Nanobody mutations at the surface of an alanine racemase N-terminal domain protein

The nanobody covers a surface made mostly of loops, bordered by strands and short stretches of helix, on an alanine racemase N-terminal domain-containing protein from Gammaproteobacteria. Nothing here is measured in a laboratory: every structure is modelled, and every effect is judged by computation.

Target sequence: MTDIALNESLGYSYAQARERLRSALEDAGRAKDAAKLLAVSKTKPAAMIRQAWQLGQREFGENYLQEALEKQTELADLDGIVWHFIGPLQSNKTRSVAEHFDWVHSVDRLKIAKRLSEQRPTHLAPLNICLQVNVSREESKAGVLPEEVVELAKQVATLPNLHLRGLMAIPAPAEVSTLSASH

Starting nanobody sequence: QVQLQESGGGLVQAGGSLKLSCTASGLTSSIEYMGWFRQIARKKREFVASINLRTGHTNYLDSVKGRFIISRDDAKNTLYLQMNSLKPEDTAVYYCAAIDALGNNYGRNGYDYWGQGTQVTVSS

Numbering runs sequentially along each chain and follows no antibody scheme. Each candidate is made from, and compared with, the best design so far, called the template. The first template is the starting nanobody, which the model cannot place reliably on the target.

(1) The first candidate has phenylalanine in place of Tyr111 in CDR3, a residue with no dependable contacts to describe. If tested, it is expected to come out behind the template. Its placement is also uncertain, so the structure does not explain the cost of removing the hydroxyl.

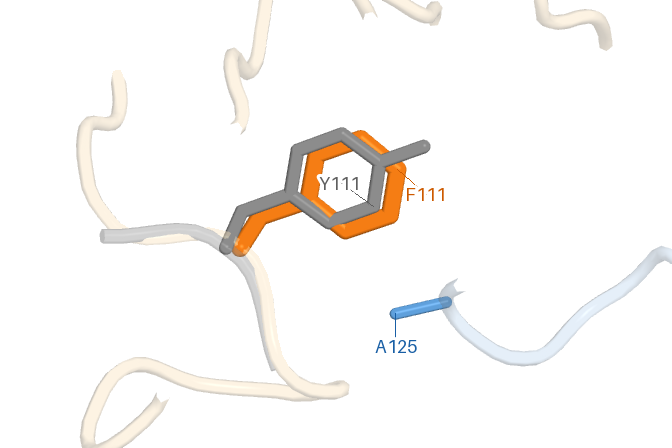
Phenylalanine in place of Tyr111 beside target Ala125, with the old side chain gray, the new one orange and target residues blue. The close-ups each come from a single predicted structure, whose polar contacts are dashed; the description keeps to bonds found in a majority of the models.

(2) Tryptophan goes in place of His57 in CDR2, whose partners are likewise unknown. In this variant, the predicted association with the target is weaker than in the template. The binder still has no settled position, and the reason remains open.

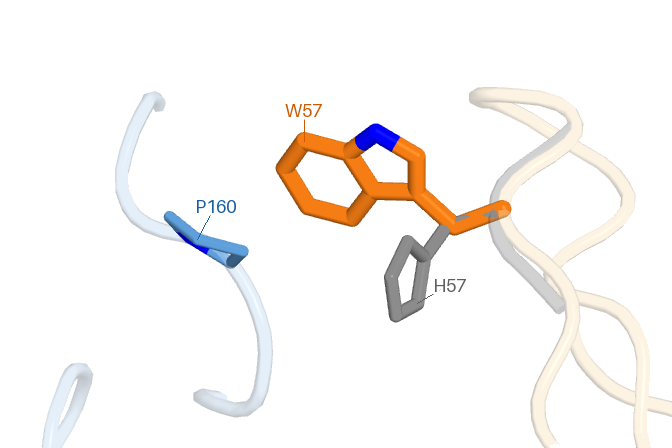
Tryptophan in place of His57 near target Pro160, with the old binder laid onto the new pose.

(3) Alanine goes in place of Asp100 in CDR3, again without known contacts. The variant is predicted to bind more strongly and becomes the template. A defined pose now appears, in which Ala100 only grazes target His163 and Arg165. The gain therefore probably comes from removing the aspartate, whose charge may be hard to accommodate or may favor another loop shape.

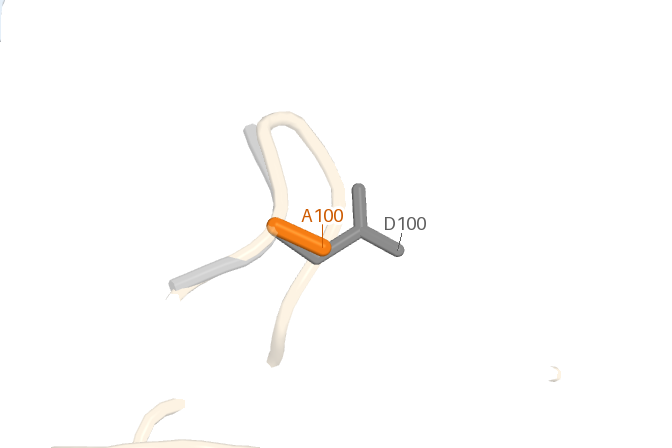
Alanine in place of Asp100, with no target residue close enough to be drawn.

(4) This candidate has arginine in place of Ala100 and tryptophan in place of Tyr106, both in CDR3. Ala100 grazes target His163 and Arg165, while Tyr106 lies against target Lys36, Arg58, Glu59 and Val82 and hydrogen-bonds to Glu59. The pair is expected to fall behind the template. The pose becomes uncertain. A long cation near target Arg165 could be unfavorable, but the two mutations cannot be judged separately.

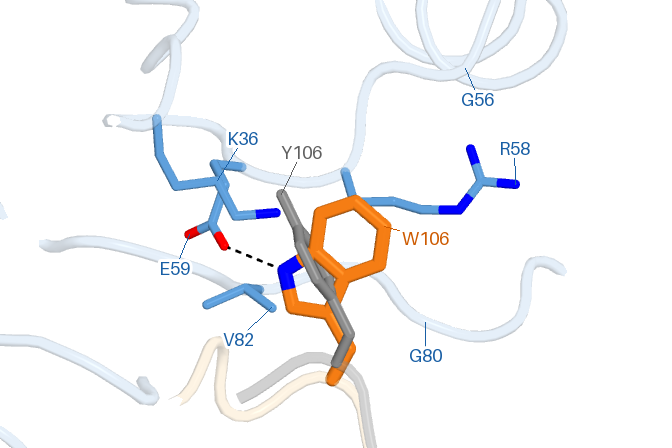
Tryptophan in place of Tyr106, with target Lys36, Arg58, Glu59 and Val82.

(5) Threonine goes in place of Asn59 in CDR2, which rests on target Thr122 and hydrogen-bonds to target Asn161. Predicted binding is far weaker than in the template. No reliable pose remains. Threonine is polar but shorter and branched, and probably cannot reproduce the reach and geometry of the amide.

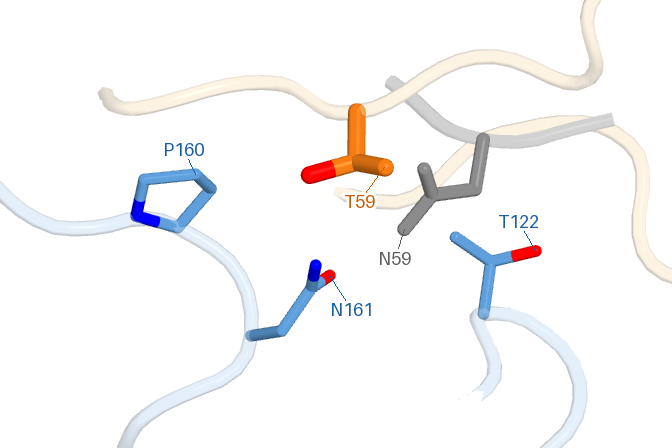
Threonine in place of Asn59, with target Thr122, Pro160 and Asn161.

(6) Phenylalanine goes in place of Leu102, a CDR3 residue in marginal contact with target Arg165. The variant will presumably bind on par with the template, according to the model, and is not kept. The ring reaches His183 at the end of the target chain, a location that may be too mobile to offer much support.

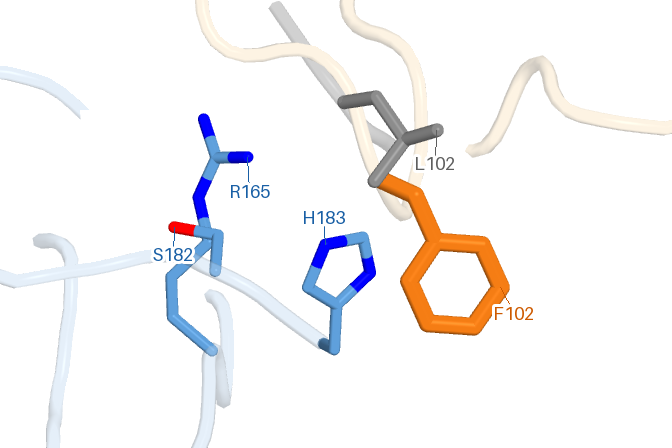
Phenylalanine in place of Leu102, with target Arg165, Ser182 and His183.

(7) Tyrosine in place of Asn59 accompanies glutamine in place of Gly103 in CDR3. Asn59 contacts target Thr122 and Asn161, and the Gly103 backbone hydrogen-bonds to target Arg165. This candidate is expected to come out far behind the template. The model loses the pose. Removing the Asn59 amide could suffice, as candidate 5 suggests, although a side chain at 103 may also restrict the loop.

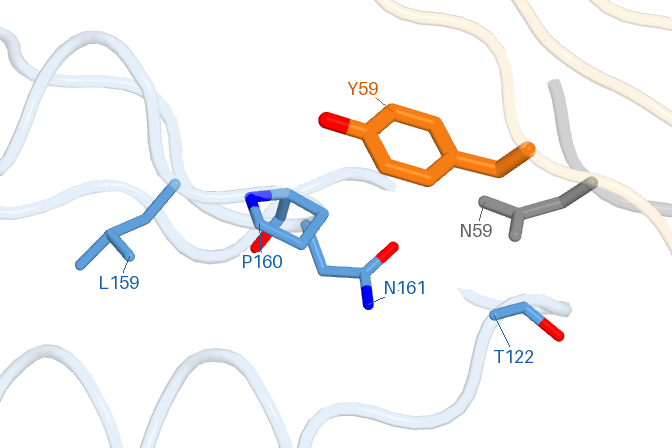
Tyrosine in place of Asn59, with target Thr122, Leu159, Pro160 and Asn161.

(8) The mutations are leucine in place of Glu32 in CDR1 and valine in place of Leu102. Glu32 lies against target His163 and hydrogen-bonds to it, whereas Leu102 just brushes target Arg165. The modelled association is far weaker than in the template. No dependable contacts remain. Loss of an acidic partner for the histidine is a plausible cause, but a contribution from the branched valine is not excluded.

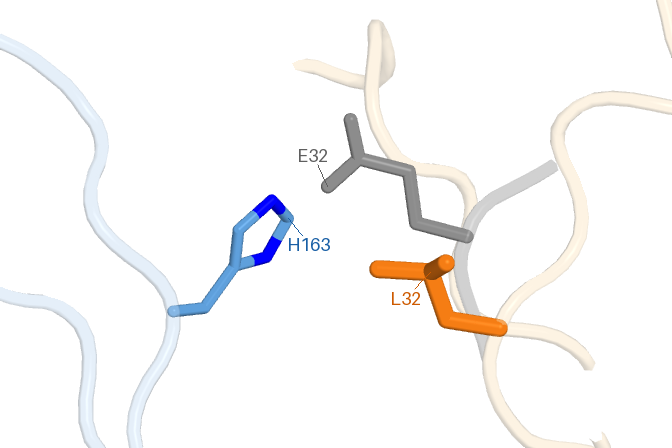
Leucine in place of Glu32, beside target His163.

(9) Tryptophan in place of Tyr106 is paired with serine in place of Gly110 in CDR3. Tyr106 contacts target Lys36, Arg58, Glu59 and Val82, and Gly110 skims target Ala125. Binding is predicted to be on par with the template, which is retained. The pose shifts: Trp106 sits against target Lys36, Glu59, His84 and Trp103, without the hydrogen bond to Glu59. Ser110 still only skims target Ala125, and binder Thr55 meets target Thr158. The new packing may offset the lost bond, and this tolerance of tryptophan casts suspicion on the arginine in candidate 4.

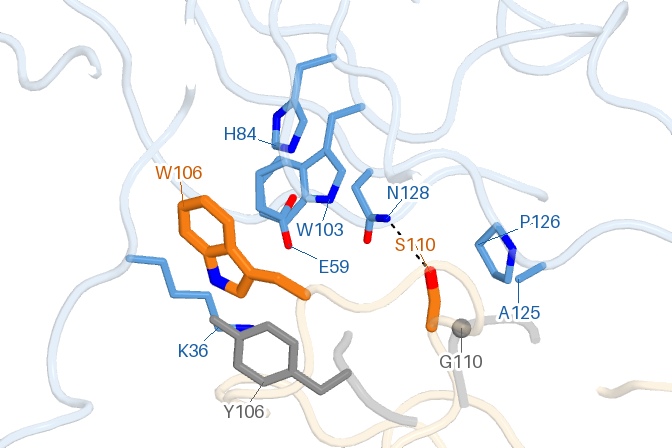
Tryptophan in place of Tyr106 and serine in place of Gly110, with target Lys36, Glu59, His84, Trp103 and Ala125, and the old binder laid onto the new pose.

(10) Lysine goes in place of Tyr33 in CDR1, which packs against target Pro126 and His163 and hydrogen-bonds to the backbone of target Leu162. If tested, it is expected to come out far behind the template. Its placement is no longer reliable. A flexible, charged chain is probably a poor substitute for a flat ring against proline and histidine.

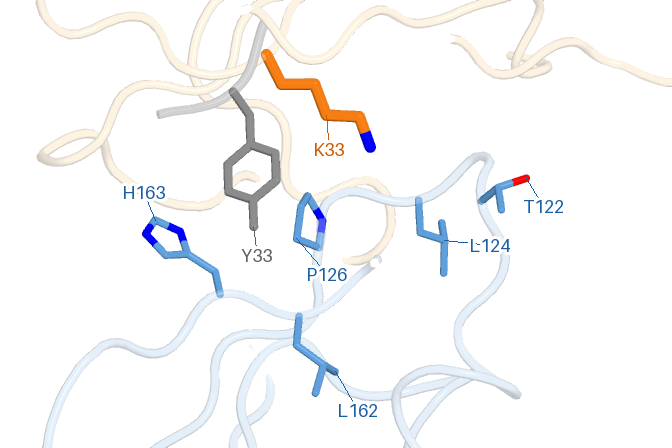
Lysine in place of Tyr33, with target Pro126, Leu162 and His163.

(11) Leucine goes in place of Ile99, a CDR3 residue resting on target Pro126. The computed association is weaker than in the template. The pose is again uncertain. Since these side chains match in size and hydrophobicity, the position of the branch likely matters, either for the fit to the proline or for supporting CDR3.

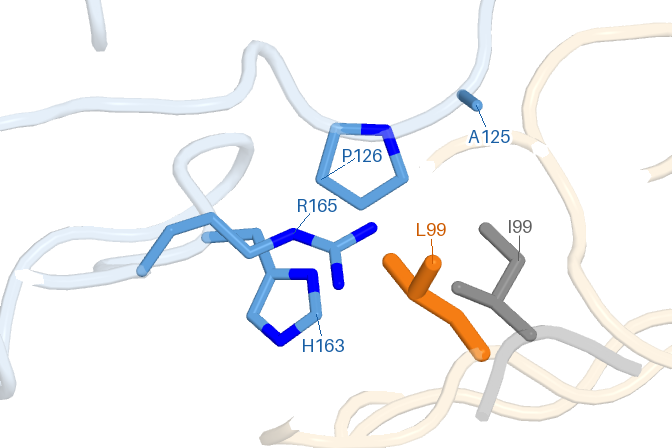
Leucine in place of Ile99, with target Ala125, Pro126, His163 and Arg165.

(12) Lysine goes in place of Asn52, a CDR2 residue without a consistent target contact. The variant is predicted to bind far more strongly and becomes the template. Lys52 hydrogen-bonds to the backbone of target Ala157, Leu159 and Leu162 and lies along Thr158. Here a target helix runs into a loop, and the long lysine probably reaches exposed carbonyl oxygens that asparagine cannot. Binder Tyr33 adds packing with target Leu162 and a bond to the Asn161 backbone, and binder Thr55 meets target Thr158. Binder Glu32 loses its hydrogen bond to target His163.

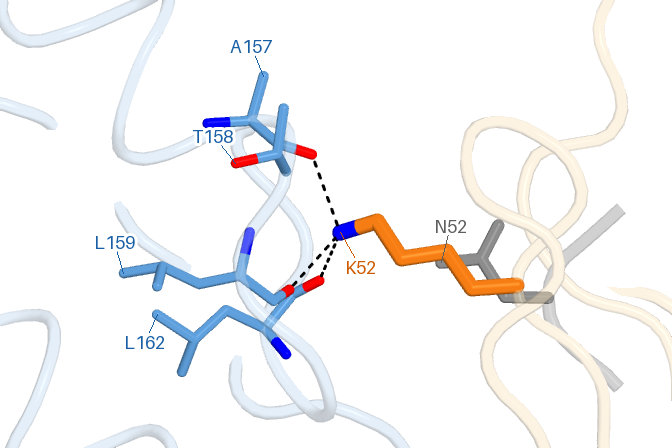
Lysine in place of Asn52, with target Ala157, Thr158, Leu159 and Leu162.

(13) Aspartate goes in place of Glu32, which now simply rests against target His163. The candidate is expected to come out level with the template and is not kept. Asp32 hydrogen-bonds to the histidine, binder Tyr33 and Ile99 also reach it, and the binder's Ala100 backbone bonds to target Arg165. However, binder Lys52 loses its bond to target Leu159, as does binder Asn105 to target Asn128. These changes may cancel, and either acid appears acceptable.

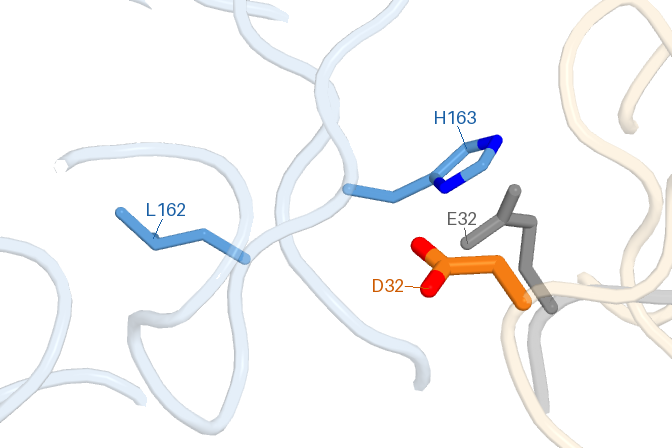
Aspartate in place of Glu32, with target Leu162 and His163.

(14) Phenylalanine in place of Tyr33 accompanies tyrosine in place of Ala101 in CDR3. Tyr33 contacts target Pro126 and Leu162 and bonds to the Asn161 and Leu162 backbone, while Ala101 lies at the fringe of target His163 and Arg165. Predicted binding is about as strong as in the template, which stays. Phe33 packs against target Pro126 and His163 without those bonds. Tyr101 packs and hydrogen-bonds with target Arg165, and the binder's Asn104 backbone bonds to target Lys36. The ring at 33 may matter more than its hydroxyl, though Tyr101 could be masking a loss.

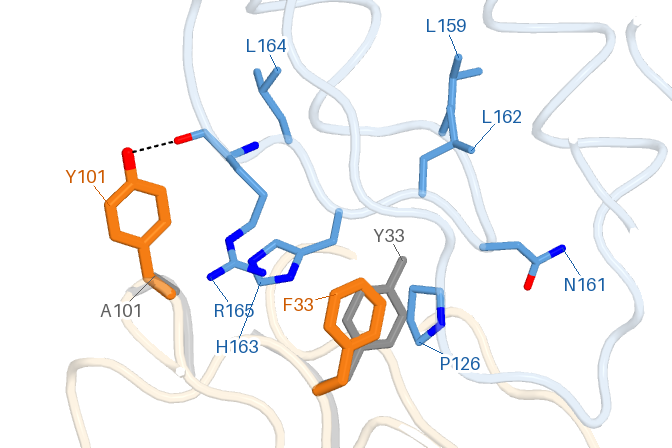
Phenylalanine in place of Tyr33 and tyrosine in place of Ala101, with target Pro126, Asn161, Leu162, His163 and Arg165.

(15) Tyrosine goes in place of both Arg54 in CDR2, which rests on target Ala157, and Leu102, which brushes target Arg165. The variant is predicted to bind on par with the template and is set aside. Tyr54 only grazes target Ala157 and Thr158, and Tyr102 remains marginal at Arg165, although binder Glu32 regains its bond to target His163. Neither ring seems to find enough surface to be useful.

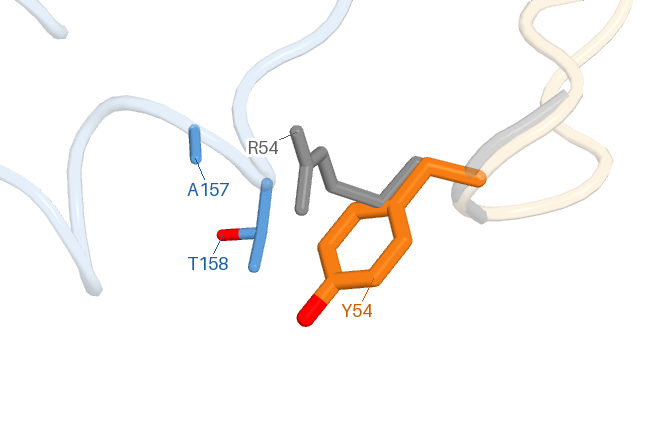
Tyrosine in place of Arg54, with target Ala157 and Thr158.

(16) Leucine in place of Arg54 is combined with tryptophan in place of Tyr106. Arg54 rests on target Ala157, and Tyr106 contacts target Lys36, Glu59 and Val82, with a hydrogen bond to Glu59. The candidate is expected to come out ahead and becomes the template. Leu54 packs against target Ala157 and Thr158. Trp106 lies against target Lys36, Glu59, His84 and Trp103, and its backbone bonds to Trp103 and Asn128. Binder Ala101 gains a hydrogen bond to target His163, and binder Arg108 gains bonds to target His100 and Asp102. Binder Lys52 gives up its bonds to target Leu159 and Leu162, and binder Asn105 its bond to target Asn128. Better nonpolar packing and a reseated CDR3 may explain the gain, but neither mutation is tested alone.

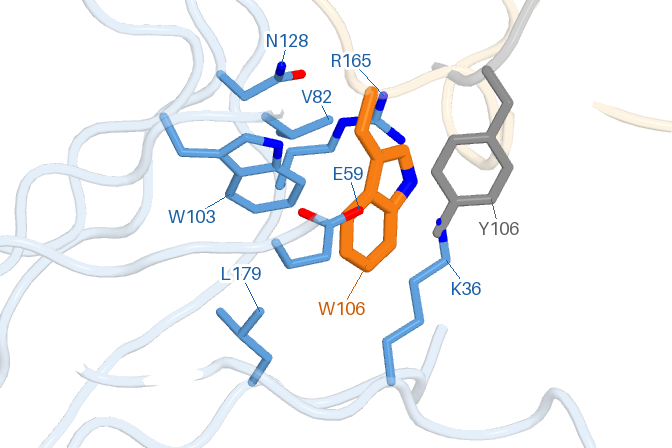
Tryptophan in place of Tyr106, with target Lys36, Glu59, Val82, Trp103 and Asn128, and the old binder laid onto the new pose.

(17) Aspartate goes in place of Asn109, a CDR3 residue in faint contact with target Ala125. The modelled association is about as strong as in the template, which is retained. Asp109 makes the same faint contact, so the added charge probably faces solvent.

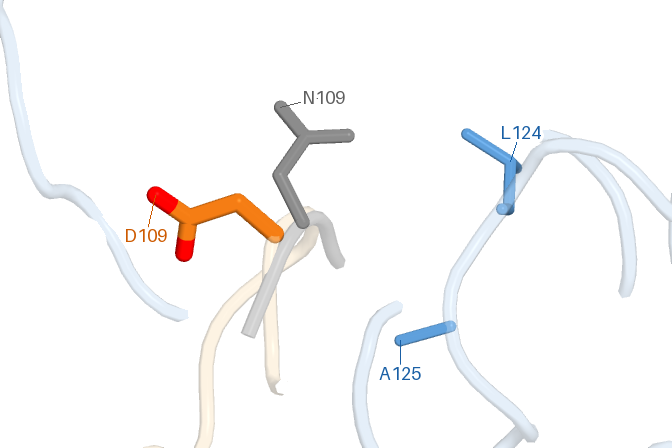
Aspartate in place of Asn109, with target Leu124 and Ala125.

The best design is candidate 16, which carries Lys52, Leu54, Ala100 and Trp106. It is predicted to bind far better than the starting nanobody, and its interface is modelled with confidence.

Final nanobody sequence: QVQLQESGGGLVQAGGSLKLSCTASGLTSSIEYMGWFRQIARKKREFVASIKLLTGHTNYLDSVKGRFIISRDDAKNTLYLQMNSLKPEDTAVYYCAAIAALGNNWGRNGYDYWGQGTQVTVSS

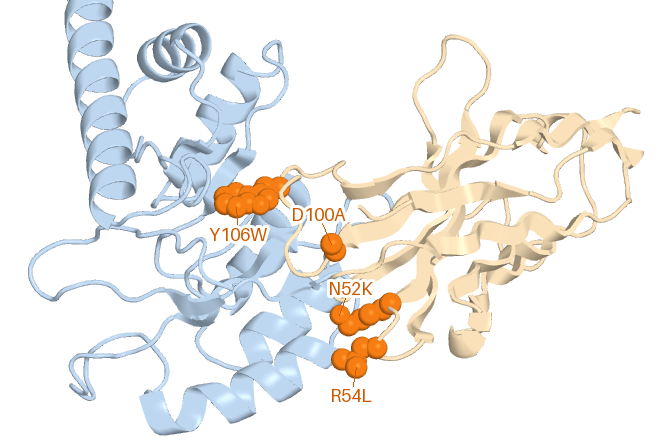
The final complex, with the target pale blue, the binder pale orange and the side chains that differ from the start as orange spheres.

The predictions favor a binder that engages the target's backbone and shallow packing surfaces from Ala157 to Arg165 and from Thr122 to Pro126. In CDR2, they favor lysine at 52 to reach the backbone at the helix end, and asparagine at 59 to pair with target Asn161. Target Pro126 is best served by an aromatic ring at binder position 33 and isoleucine at 99, while either acid at 32 suits target His163. A small, neutral residue is preferred at binder position 100.

Leucine at 54, against target Ala157 and Thr158, and tryptophan at 106, against target His84 and Trp103, are favored as a pair. The final model also has binder Arg108 in a salt bridge with target Asp102, binder His57 on target Pro160 and framework Phe47 on target His123, though these contacts are not probed in that pose.

The predictions argue against threonine at 59, lysine at 33, leucine at 99 and aspartate at 100, and, without a structural explanation, against tryptophan at 57 and phenylalanine at 111. Arginine at 100, leucine at 32, tyrosine at 59, valine at 102 and glutamine at 103 are disfavored only in combinations. Larger rings at 102 and a charge at 109, both on the rim of the interface, offer no predicted gain.